# Mutating a nanobody against 4a-hydroxytetrahydrobiopterin dehydratase

The target is 4a-hydroxytetrahydrobiopterin dehydratase from a Flavobacteriaceae bacterium.

Target sequence: MTLYTSNTYAIALEEAAEHWHWLNGALNAEFLFLDFKEAFAFMQQVANLAENHQHHPDWQNIYNKVQIRLHTHDQKAVTDLDIELAKSISALYEKLISAKI

Starting nanobody, numbered sequentially: QVQLQESGGGLVQAGGSLRLSCAASGTDLSRNATGWYRQAPGKERELVAGITGSGRQVYADSVKGRFTISRDNAKNTVYLQMNSLKPEDTAVYYCAVLEIGTPGKGGEKRYWGQGTQVTVSS

The two are predicted to dock like this:
């Protein structure tokens, strides 16, 4: 299991790095949608990803905004689990935006 | 105010190439999604190619391998390179940008250019 730092997380995220930033030992992202219904539908799909990864986010939703924080609690660190879930969430968001094009 | 200006259309023989440009002002194409659409007479407007703010590209099946979408962030311009053109590619081509609203304020907004005619003769 790899532990990541503020200097190493972005390379591991590859293209997903544009969505995630390091804050207080965690990966943080903010995703915007047309309205509450689309934000909630995104959250339902993220919930499926989290179950598939067996790794779950700290998150909140405010109207059209979904804020997601990822860290591995029992390691008190950002790990491969966080990186892989973050990449999956970013890919989902990009797919949804691409479909709206 | 968001403005999109298409250019590069015209008349070309089958098998030829054209490059369309969409220059934007009032919006940052590197932070928003942009698409090229086309509409032939009597048909619905259809997506041809799109590029997201992150650079992910999508293509209609009918143009895969022949058309390439790209973005020049310094010029705030999106291009459509159209190769191996066919008469069925004849249409008005439109650029559109999908802007995502700011946090806590609702809405996505789609802005369209005026279109540029592409005519492919046999």
């Amino acid at each position: 299991m790899t532990l990541y730092t503020s200097n190493t997380y972005a390379i591991a995220l590859e293209e997903a790095a544009e969505h995630w930033h390091w804050l207080n030992g965690a990966l943080n992202a903010e995703f915007l949608f047309l309205d509450f219904k689309e934000a909630f539908a995104f959250m339902q799909q993220v919930a499926n990803l989290a179950e598939n990864h067996q790794h779950h986010p700290d998150w909140q939703n405010i109207y059209n905004k979904v804020q997601i924080r990822l860290h591995t609690h029992d390691q008190k660190a950002v790990t491969d689990l966080d990186i892989e879930l973050a990449k999956s969430i970013s890919a989902l968001y990009e797919k949804l935006i691409s479909a709206k094009i | 105010q968001v403005q999109l200006q298409e250019s590069g259309g015209g008349l070309v023989q089958a098998g030829g190439s054209l490059r369309l440009s969409c220059a934007a002002s009032g919006t940052d194409l590197s932070r928003n999604a942009t698409g090229w659409y086309r509409q032939a007479p009597g048909k619905e407007r259809e997506l041809v190619a799109g590029i997201t703010g992150s650079g992910r590209q999508v293509y209609a099946d009918s143009v895969k391998g022949r058309f390439t979408i790209s973005r020049d962030n310094a010029k705030n311009t999106v291009y459509l390179q159209m190769n191996s053109l066919k008469p069925e590619d004849t249409a008005v081509y439109y650029c559109a940008v999908l802007e995502i609203g700011t946090p806590g304020k609702g809405g996505e907004k789609r802005y369209w250019g005026q279109g540029t005619q592409v005519t492919v003769s046999s």

All structures and effects here are computed, not measured, and come from comparing modelled interfaces.

## Mutant 1

What happens when the starting nanobody, the first working design, takes Thr34 to Asp, Ile51 to Thr, Lys105 to Arg and Arg110 to Lys? Thr34 and Ile51 graze target Ile101, Lys105 has no steady partner, and Arg110 in CDR3 hydrogen-bonds to the target's Lys100 backbone.

Prediction: The mutant ranks worse and is dropped. It has no reliable modelled position, so no single mutation can be blamed.

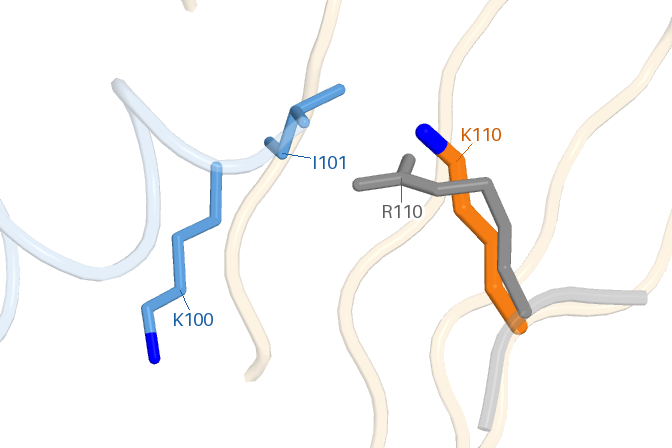
Arg110 to Lys, overlaid on the earlier pose near target Lys100 and Ile101, with the old side chain gray, the new one orange and target residues blue. Throughout, dashed lines are the polar contacts of just the one model drawn; the discussion ignores those that don't recur across predictions.

## Mutant 2

How does CDR3 respond to Ile100 to Tyr and Lys105 to Trp? Ile100 rests against target Leu32, while Lys105 makes no lasting contact.

Prediction: The pair is expected to diminish binding and is not kept. The docking becomes uncertain, perhaps because the loop cannot accommodate the large rings.

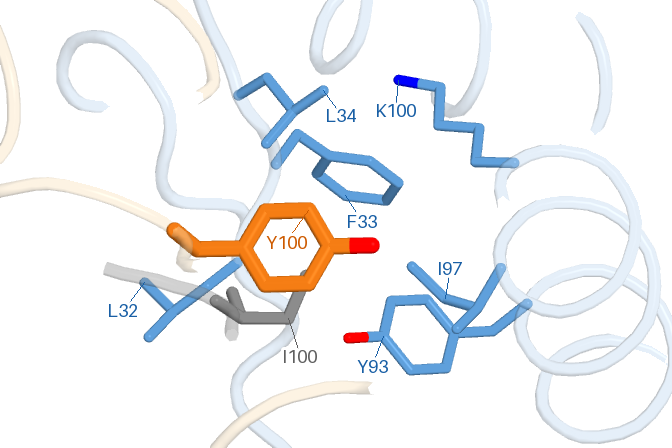
Ile100 to Tyr near target Leu32, Phe33 and Leu34.

## Mutant 3

What follows from Gly53 to Gln in CDR2, with Leu98 to Tyr, Gly106 to Ile and Gly107 to Leu in CDR3? On the target, Gly53 brushes Glu18, Leu98 leans on Lys100, and Gly106 skims Leu34, Tyr63 and Asn64. Gly107 forms a backbone-to-backbone hydrogen bond with Leu34.

Prediction: This is expected to be a weaker binder, with no dependable pose, and is discarded. Replacing two adjacent glycines may deny CDR3 the shape its backbone bond needs.

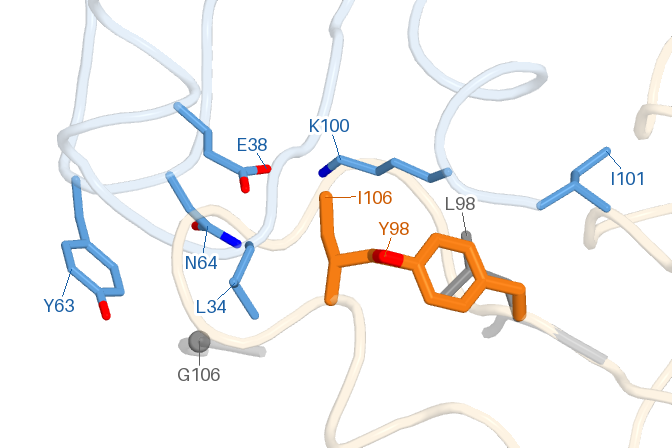
Leu98 to Tyr and Gly106 to Ile, overlaid on the earlier pose near target Leu34, Tyr63, Asn64 and Lys100.

## Mutant 4

What do Arg56 to Leu and Gly104 to Pro do? Arg56 in CDR2 lies against target Glu94 and hydrogen-bonds to target Ser98. Gly104 in CDR3 only grazes target Asn64.

Prediction: Together they are predicted to boost binding, and this becomes the working design. Leu56 keeps the Glu94 contact without the hydrogen bond, Pro104 brushes target Tyr63, and binder Thr52 now reaches target Ile97. A compact side chain may seat CDR2 better, or proline may steady CDR3.

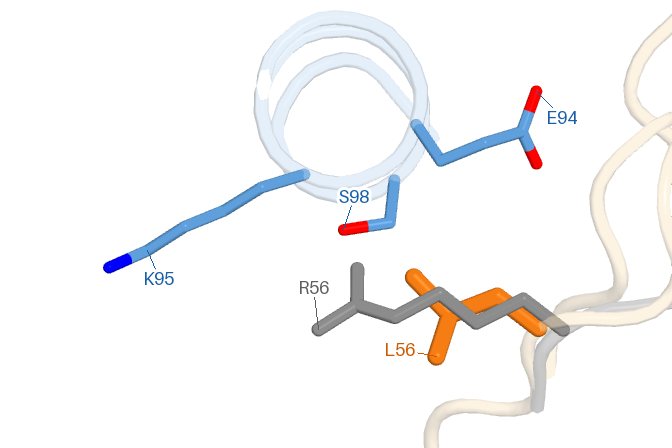
Arg56 to Leu beside target Glu94, Lys95 and Ser98.

## Mutant 5

What about Ser54 to Leu and Thr102 to Ile? Ser54 in CDR2 touches target Glu18 and Glu94, hydrogen-bonding to the latter. Thr102 in CDR3 skims target Leu32 and Asn64.

Prediction: The mutant ranks far better and is the new working design. Leu54 spreads across target Glu15, Glu18, His19 and Glu94, and hydrogen-bonds to Glu94 through its backbone. Binder Leu56 also gains contact with target Ser98. Ile102 remains peripheral, so leucine covering the carbon-rich parts of these polar side chains is the likelier cause, though it is not tested alone.

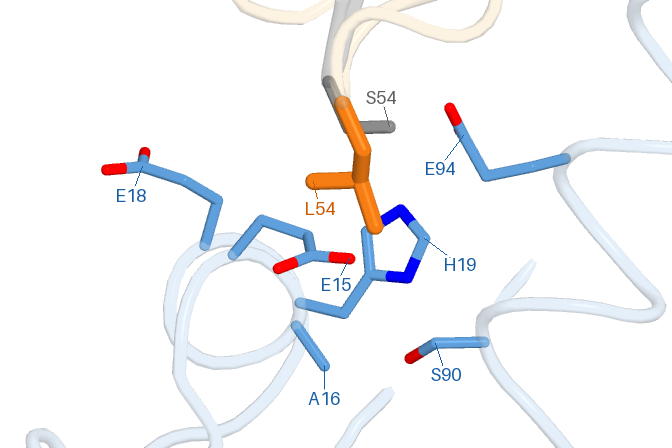
Ser54 to Leu among target Glu15, Glu18, His19 and Glu94.

## Mutant 6

How do Leu54 to Lys and Ile102 to Thr fare? Leu54 sits among three target glutamates and His19, while Ile102 lightly touches target Leu32 and Asn64.

Prediction: They are predicted to destabilize the complex greatly and are rejected. No trustworthy pose emerges. Despite the acidic surroundings, burying lysine's charge may be costly, though the return to Thr102 could also matter.

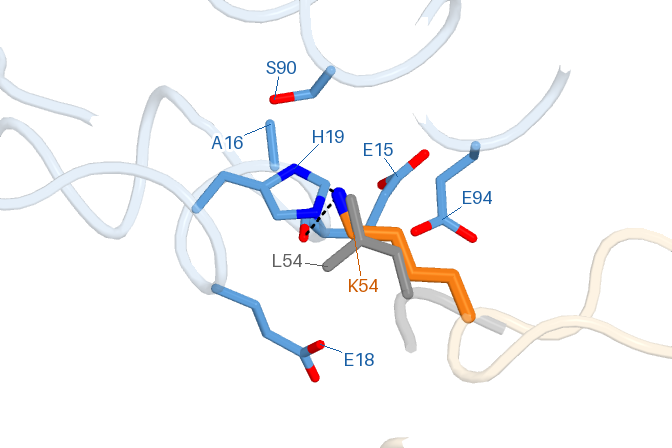
Leu54 to Lys near target Glu15, Glu18, His19 and Glu94.

## Mutant 7

What comes of Ile51 to Val and Leu54 to Tyr, both in CDR2? Ile51 grazes target Ile101, and Leu54 covers target Glu15, Glu18, His19 and Glu94.

Prediction: This mutant is predicted to bind far worse, so the working design stands. Val51 still grazes Ile101. Tyr54 loses Glu15 but keeps the other contacts, and binder Glu108 no longer sits near the like charge of target Glu38. These changes hardly explain so large a drop, though a rigid ring may fit less well than leucine.

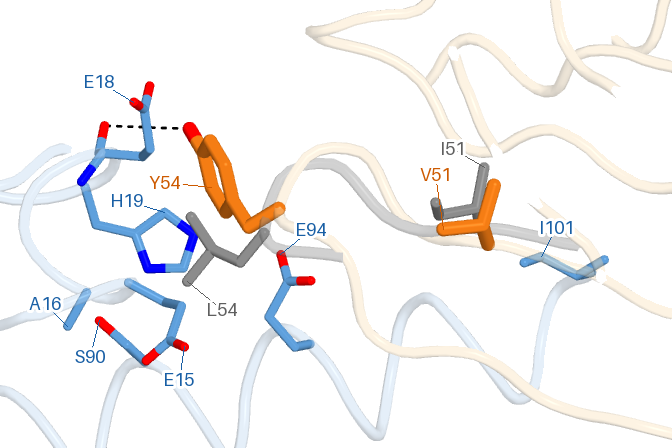
Leu54 to Tyr and Ile51 to Val, with target Glu15, Glu18, His19, Glu94 and Ile101.

## Mutant 8

What is the effect of Ile100 to Gln and Gly101 to Ala in CDR3? Ile100 now rests on target Leu32 and Phe33, and the Gly101 backbone hydrogen-bonds to target Asn64.

Prediction: The mutant ranks worse and is set aside. Those contacts survive, and Gln100 adds a hydrogen bond to the target's Leu34 backbone. A polar amide may suit this greasy patch less than isoleucine does, or alanine may strain the loop.

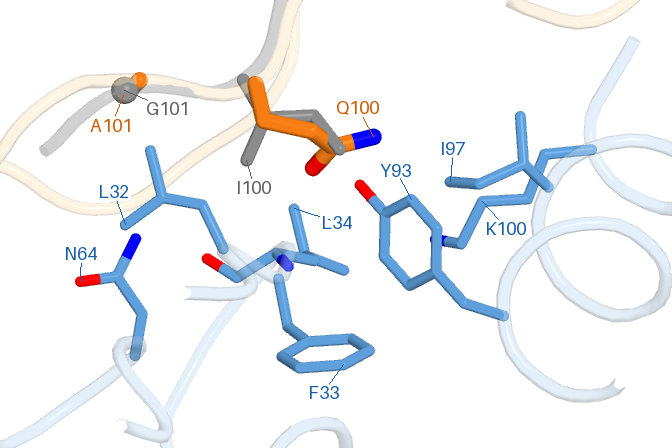
Ile100 to Gln and Gly101 to Ala, with target Leu32, Phe33, Leu34 and Asn64.

## Mutant 9

What if two threonines each lose a methyl group, through Thr34 to Ser and Thr52 to Ser? Thr34 in CDR1 brushes target Ile101. Thr52 in CDR2 hydrogen-bonds to target Glu94 and nestles against Ile97 and Ser98.

Prediction: A much weaker binder is expected, and neither mutation is kept. The nanobody docks differently: Ser52 hydrogen-bonds to the target's Leu96 backbone instead and touches Ile97, Ser98 and Ala99, while Ser34 still brushes Ile101. Thr52's methyl may help hold its hydroxyl toward Glu94.

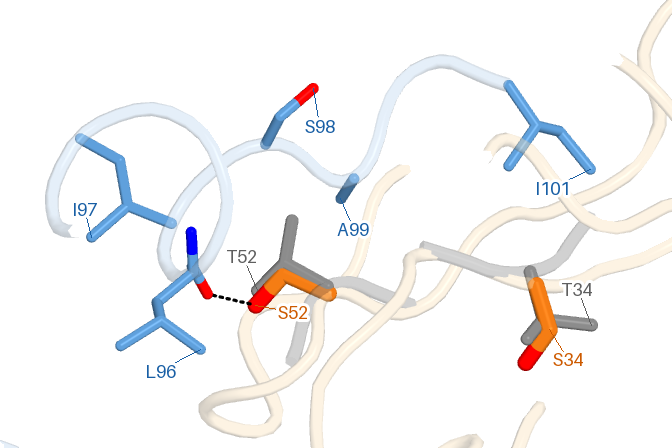
Thr52 to Ser and Thr34 to Ser, with the old binder overlaid on the new pose near target Leu96, Ile97, Ser98 and Ile101.

## Mutant 10

Where do Leu54 to Ala and Lys105 to His lead? Leu54 spans target Glu15, Glu18, His19 and Glu94, whereas Lys105 just reaches target Tyr63.

Prediction: The pair is predicted to diminish binding and is left behind. Ala54 keeps Glu18 and Glu94, including the backbone hydrogen bond, but loses Glu15 and His19. His105 gains a backbone hydrogen bond to Tyr63. Alanine is probably too short to cover the patch.

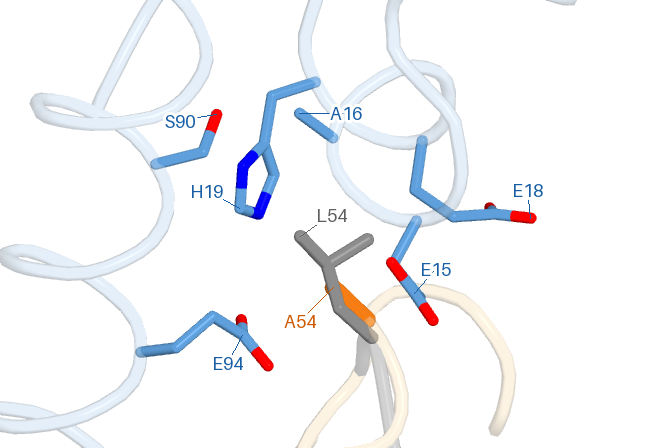
Leu54 to Ala near target Glu15, Glu18, His19 and Glu94.

## Mutant 11

How does Leu54 to Tyr behave alongside Lys105 to Trp? Again, Leu54 covers the target's glutamate patch and Lys105 skims target Tyr63.

Prediction: The mutant ranks far worse and is dropped. Yet Tyr54 keeps leucine's partners, adds target Ala16 and Ser90, and hydrogen-bonds to the target's Ala91 backbone. Trp105 only grazes target Leu34 and Tyr63. The contacts do not explain the loss, but both Tyr54 mutants fare badly, suggesting the ring is too bulky here.

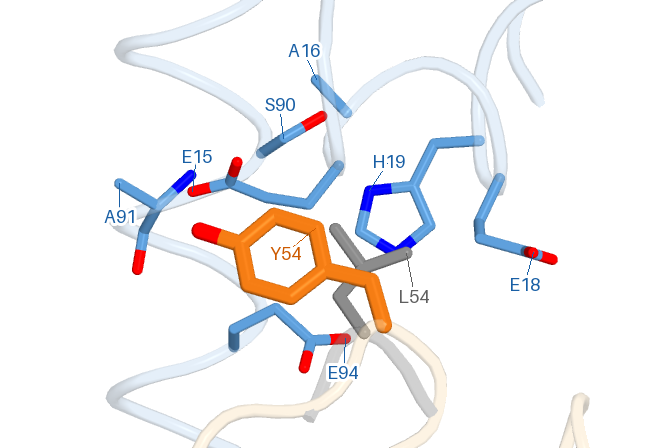
Leu54 to Tyr among target Glu15, Ala16, Glu18, His19, Ser90, Ala91 and Glu94.

## Mutant 12

What results from Thr34 to Ile, Leu56 to Phe, Val58 to Gly and Ile100 to Pro? On the target, Thr34 grazes Ile101, Leu56 lies on Glu94 and Ser98, Val58 brushes Ser98, and Ile100 contacts Leu32 and Phe33.

Prediction: Binding is predicted to be much worse, and the set is discarded. The nanobody cannot be placed reliably. Proline may distort CDR3, but all three loops change at once.

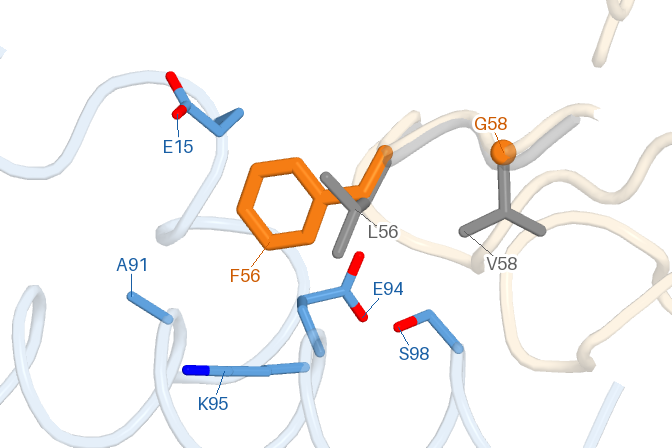
Leu56 to Phe and Val58 to Gly, overlaid on the earlier pose near target Glu94, Lys95 and Ser98.

## Mutant 13

What happens with Leu56 to Asp, Gly106 to Gln, Glu108 to Leu and Arg110 to Lys? Leu56 contacts target Glu94 and Ser98, and Gly106 skims target Leu34, Tyr63 and Asn64. Glu108 lies against target Leu34 and Lys100, close to Glu38, and forms a salt bridge with Lys100, whose backbone bonds to binder Arg110.

Prediction: These mutations are expected to destabilize the complex severely, and none is kept. The pose is uncertain. Asp56 would put a negative charge beside Glu94, and Leu108 cannot form the salt bridge; either could contribute.

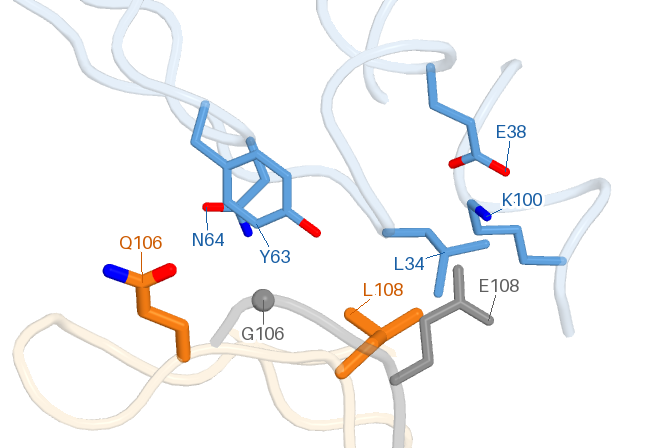
Glu108 to Leu and Gly106 to Gln, overlaid on the earlier pose near target Leu34, Glu38, Tyr63 and Lys100.

## Mutant 14

What do Thr34 to Val, Gly53 to Lys, Pro103 to Gly and Lys105 to His bring? Thr34, Gly53 and Lys105 lightly touch target Ile101, Glu94 and Tyr63, respectively. Pro103 rests against target Asn64 and Lys65.

Prediction: A stronger binder is expected, and it becomes the working design. Lys53 lies along target Glu18 and His19 and hydrogen-bonds to the Glu18 backbone. Val34 and His105 stay marginal, and Gly103 has no steady contact. Lysine extending CDR2's reach over an acidic surface is a plausible cause, but no mutant isolates it.

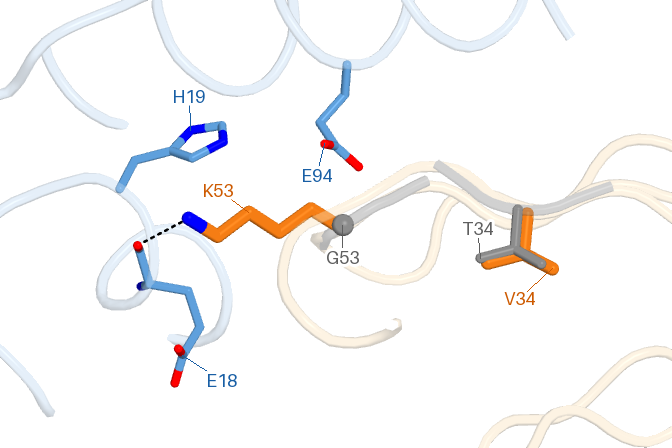
Gly53 to Lys and Thr34 to Val, with target Glu18, His19 and Glu94.

## Mutant 15

How does CDR3 take Leu98 to Glu and Gly106 to Lys? Leu98 leans on target Lys100, and Gly106 brushes target Phe33, Leu34, Tyr63 and Asn64.

Prediction: The mutant ranks far worse and is rejected, with no convincing pose. Leu98 may serve by covering the hydrocarbon stem of Lys100, which an opposite charge need not replace, or position 106 may lack room for a side chain.

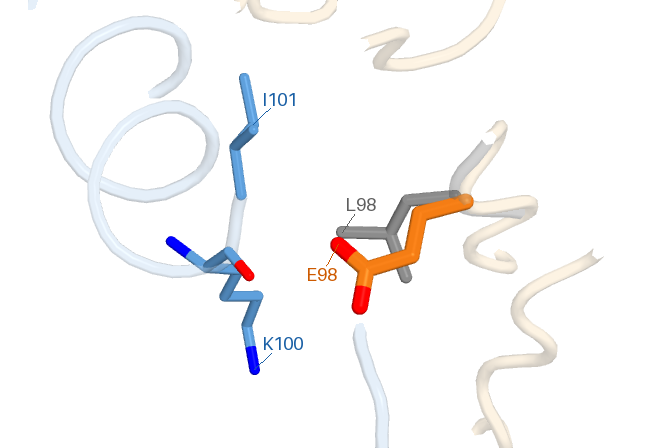
Leu98 to Glu, overlaid on the earlier pose near target Lys100 and Ile101.

## Mutant 16

What follows from Thr52 to Ile and Gly101 to Trp? Thr52 hydrogen-bonds to target Glu94 and also touches Ile97 and Ser98. The Gly101 backbone bonds to target Asn64.

Prediction: The pair is predicted to diminish binding sharply and is not carried forward. The docking is unreliable. Isoleucine lacks the hydroxyl that bonds to Glu94, and tryptophan may crowd CDR3.

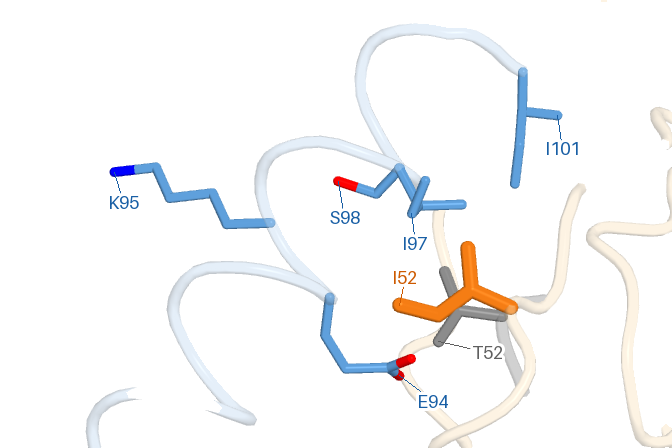
Thr52 to Ile, overlaid on the earlier pose near target Glu94, Ile97 and Ser98.

## Mutant 17

What about Ala33 to Leu and Glu108 to His? Ala33 in CDR1 contacts target Ile101. Glu108 touches target Leu34 and pairs with Lys100, but sits near the like charge of Glu38.

Prediction: This mutant is predicted to bind far worse, leaving the working design unchanged. His108 keeps only Leu34. Leu33 adds target Ile97, while binder Thr52 loses Ile97 and Leu56 loses target Ser98. The salt bridge may outweigh the repulsion from Glu38, and Leu33 may nudge CDR2 aside.

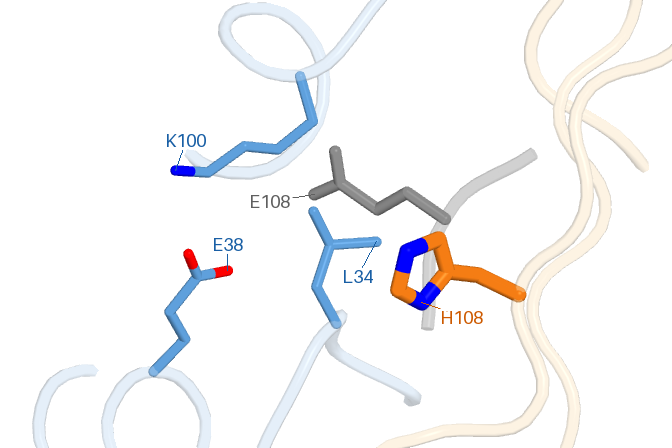
Glu108 to His near target Leu34, Glu38 and Lys100.

## The resulting design

Mutant 14 is the best overall, ranking far better than the start with a confidently modelled interface. It carries Thr34 to Val, Gly53 to Lys, Ser54 to Leu, Arg56 to Leu, Thr102 to Ile, Pro103 to Gly, Gly104 to Pro and Lys105 to His.

Final sequence: QVQLQESGGGLVQAGGSLRLSCAASGTDLSRNAVGWYRQAPGKERELVAGITKLGLQVYADSVKGRFTISRDNAKNTVYLQMNSLKPEDTAVYYCAVLEIGIGPHGGEKRYWGQGTQVTVSS

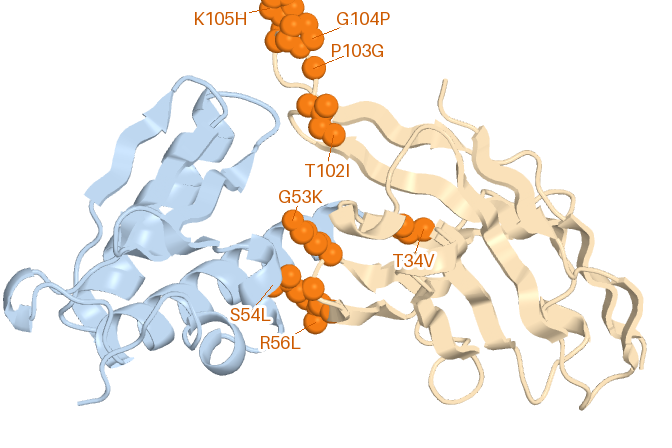
The whole final complex, with the target pale blue, the binder pale orange and side chains that differ from the start as orange spheres.

## What does this target want from a binder?

Every mutant combines mutations, so these preferences are inferred. In CDR2, the predictions favor a medium-sized nonpolar leucine at 54, covering target Glu15, Glu18, His19 and Glu94. They also favor Thr52 hydrogen-bonding to Glu94, Lys53 along Glu18 and His19, and Leu56 against Glu94 and Ser98.

In CDR3, they favor surrounding target Lys100 with nonpolar Leu98 and Ile100, a salt bridge from Glu108 and a hydrogen bond from Arg110. Ile100 also covers target Phe33. Glycines at 101, 106 and 107 keep the loop close to target Asn64 and Leu34, while a small Ala33 and framework Leu47 meet target Ile101.

The predictions argue against tyrosine, lysine or alanine at 54, replacing Thr52 or Glu108, and adding bulk at those CDR3 glycines. Extra hydrogen bonds or complementary charges alone do not ensure a better rank.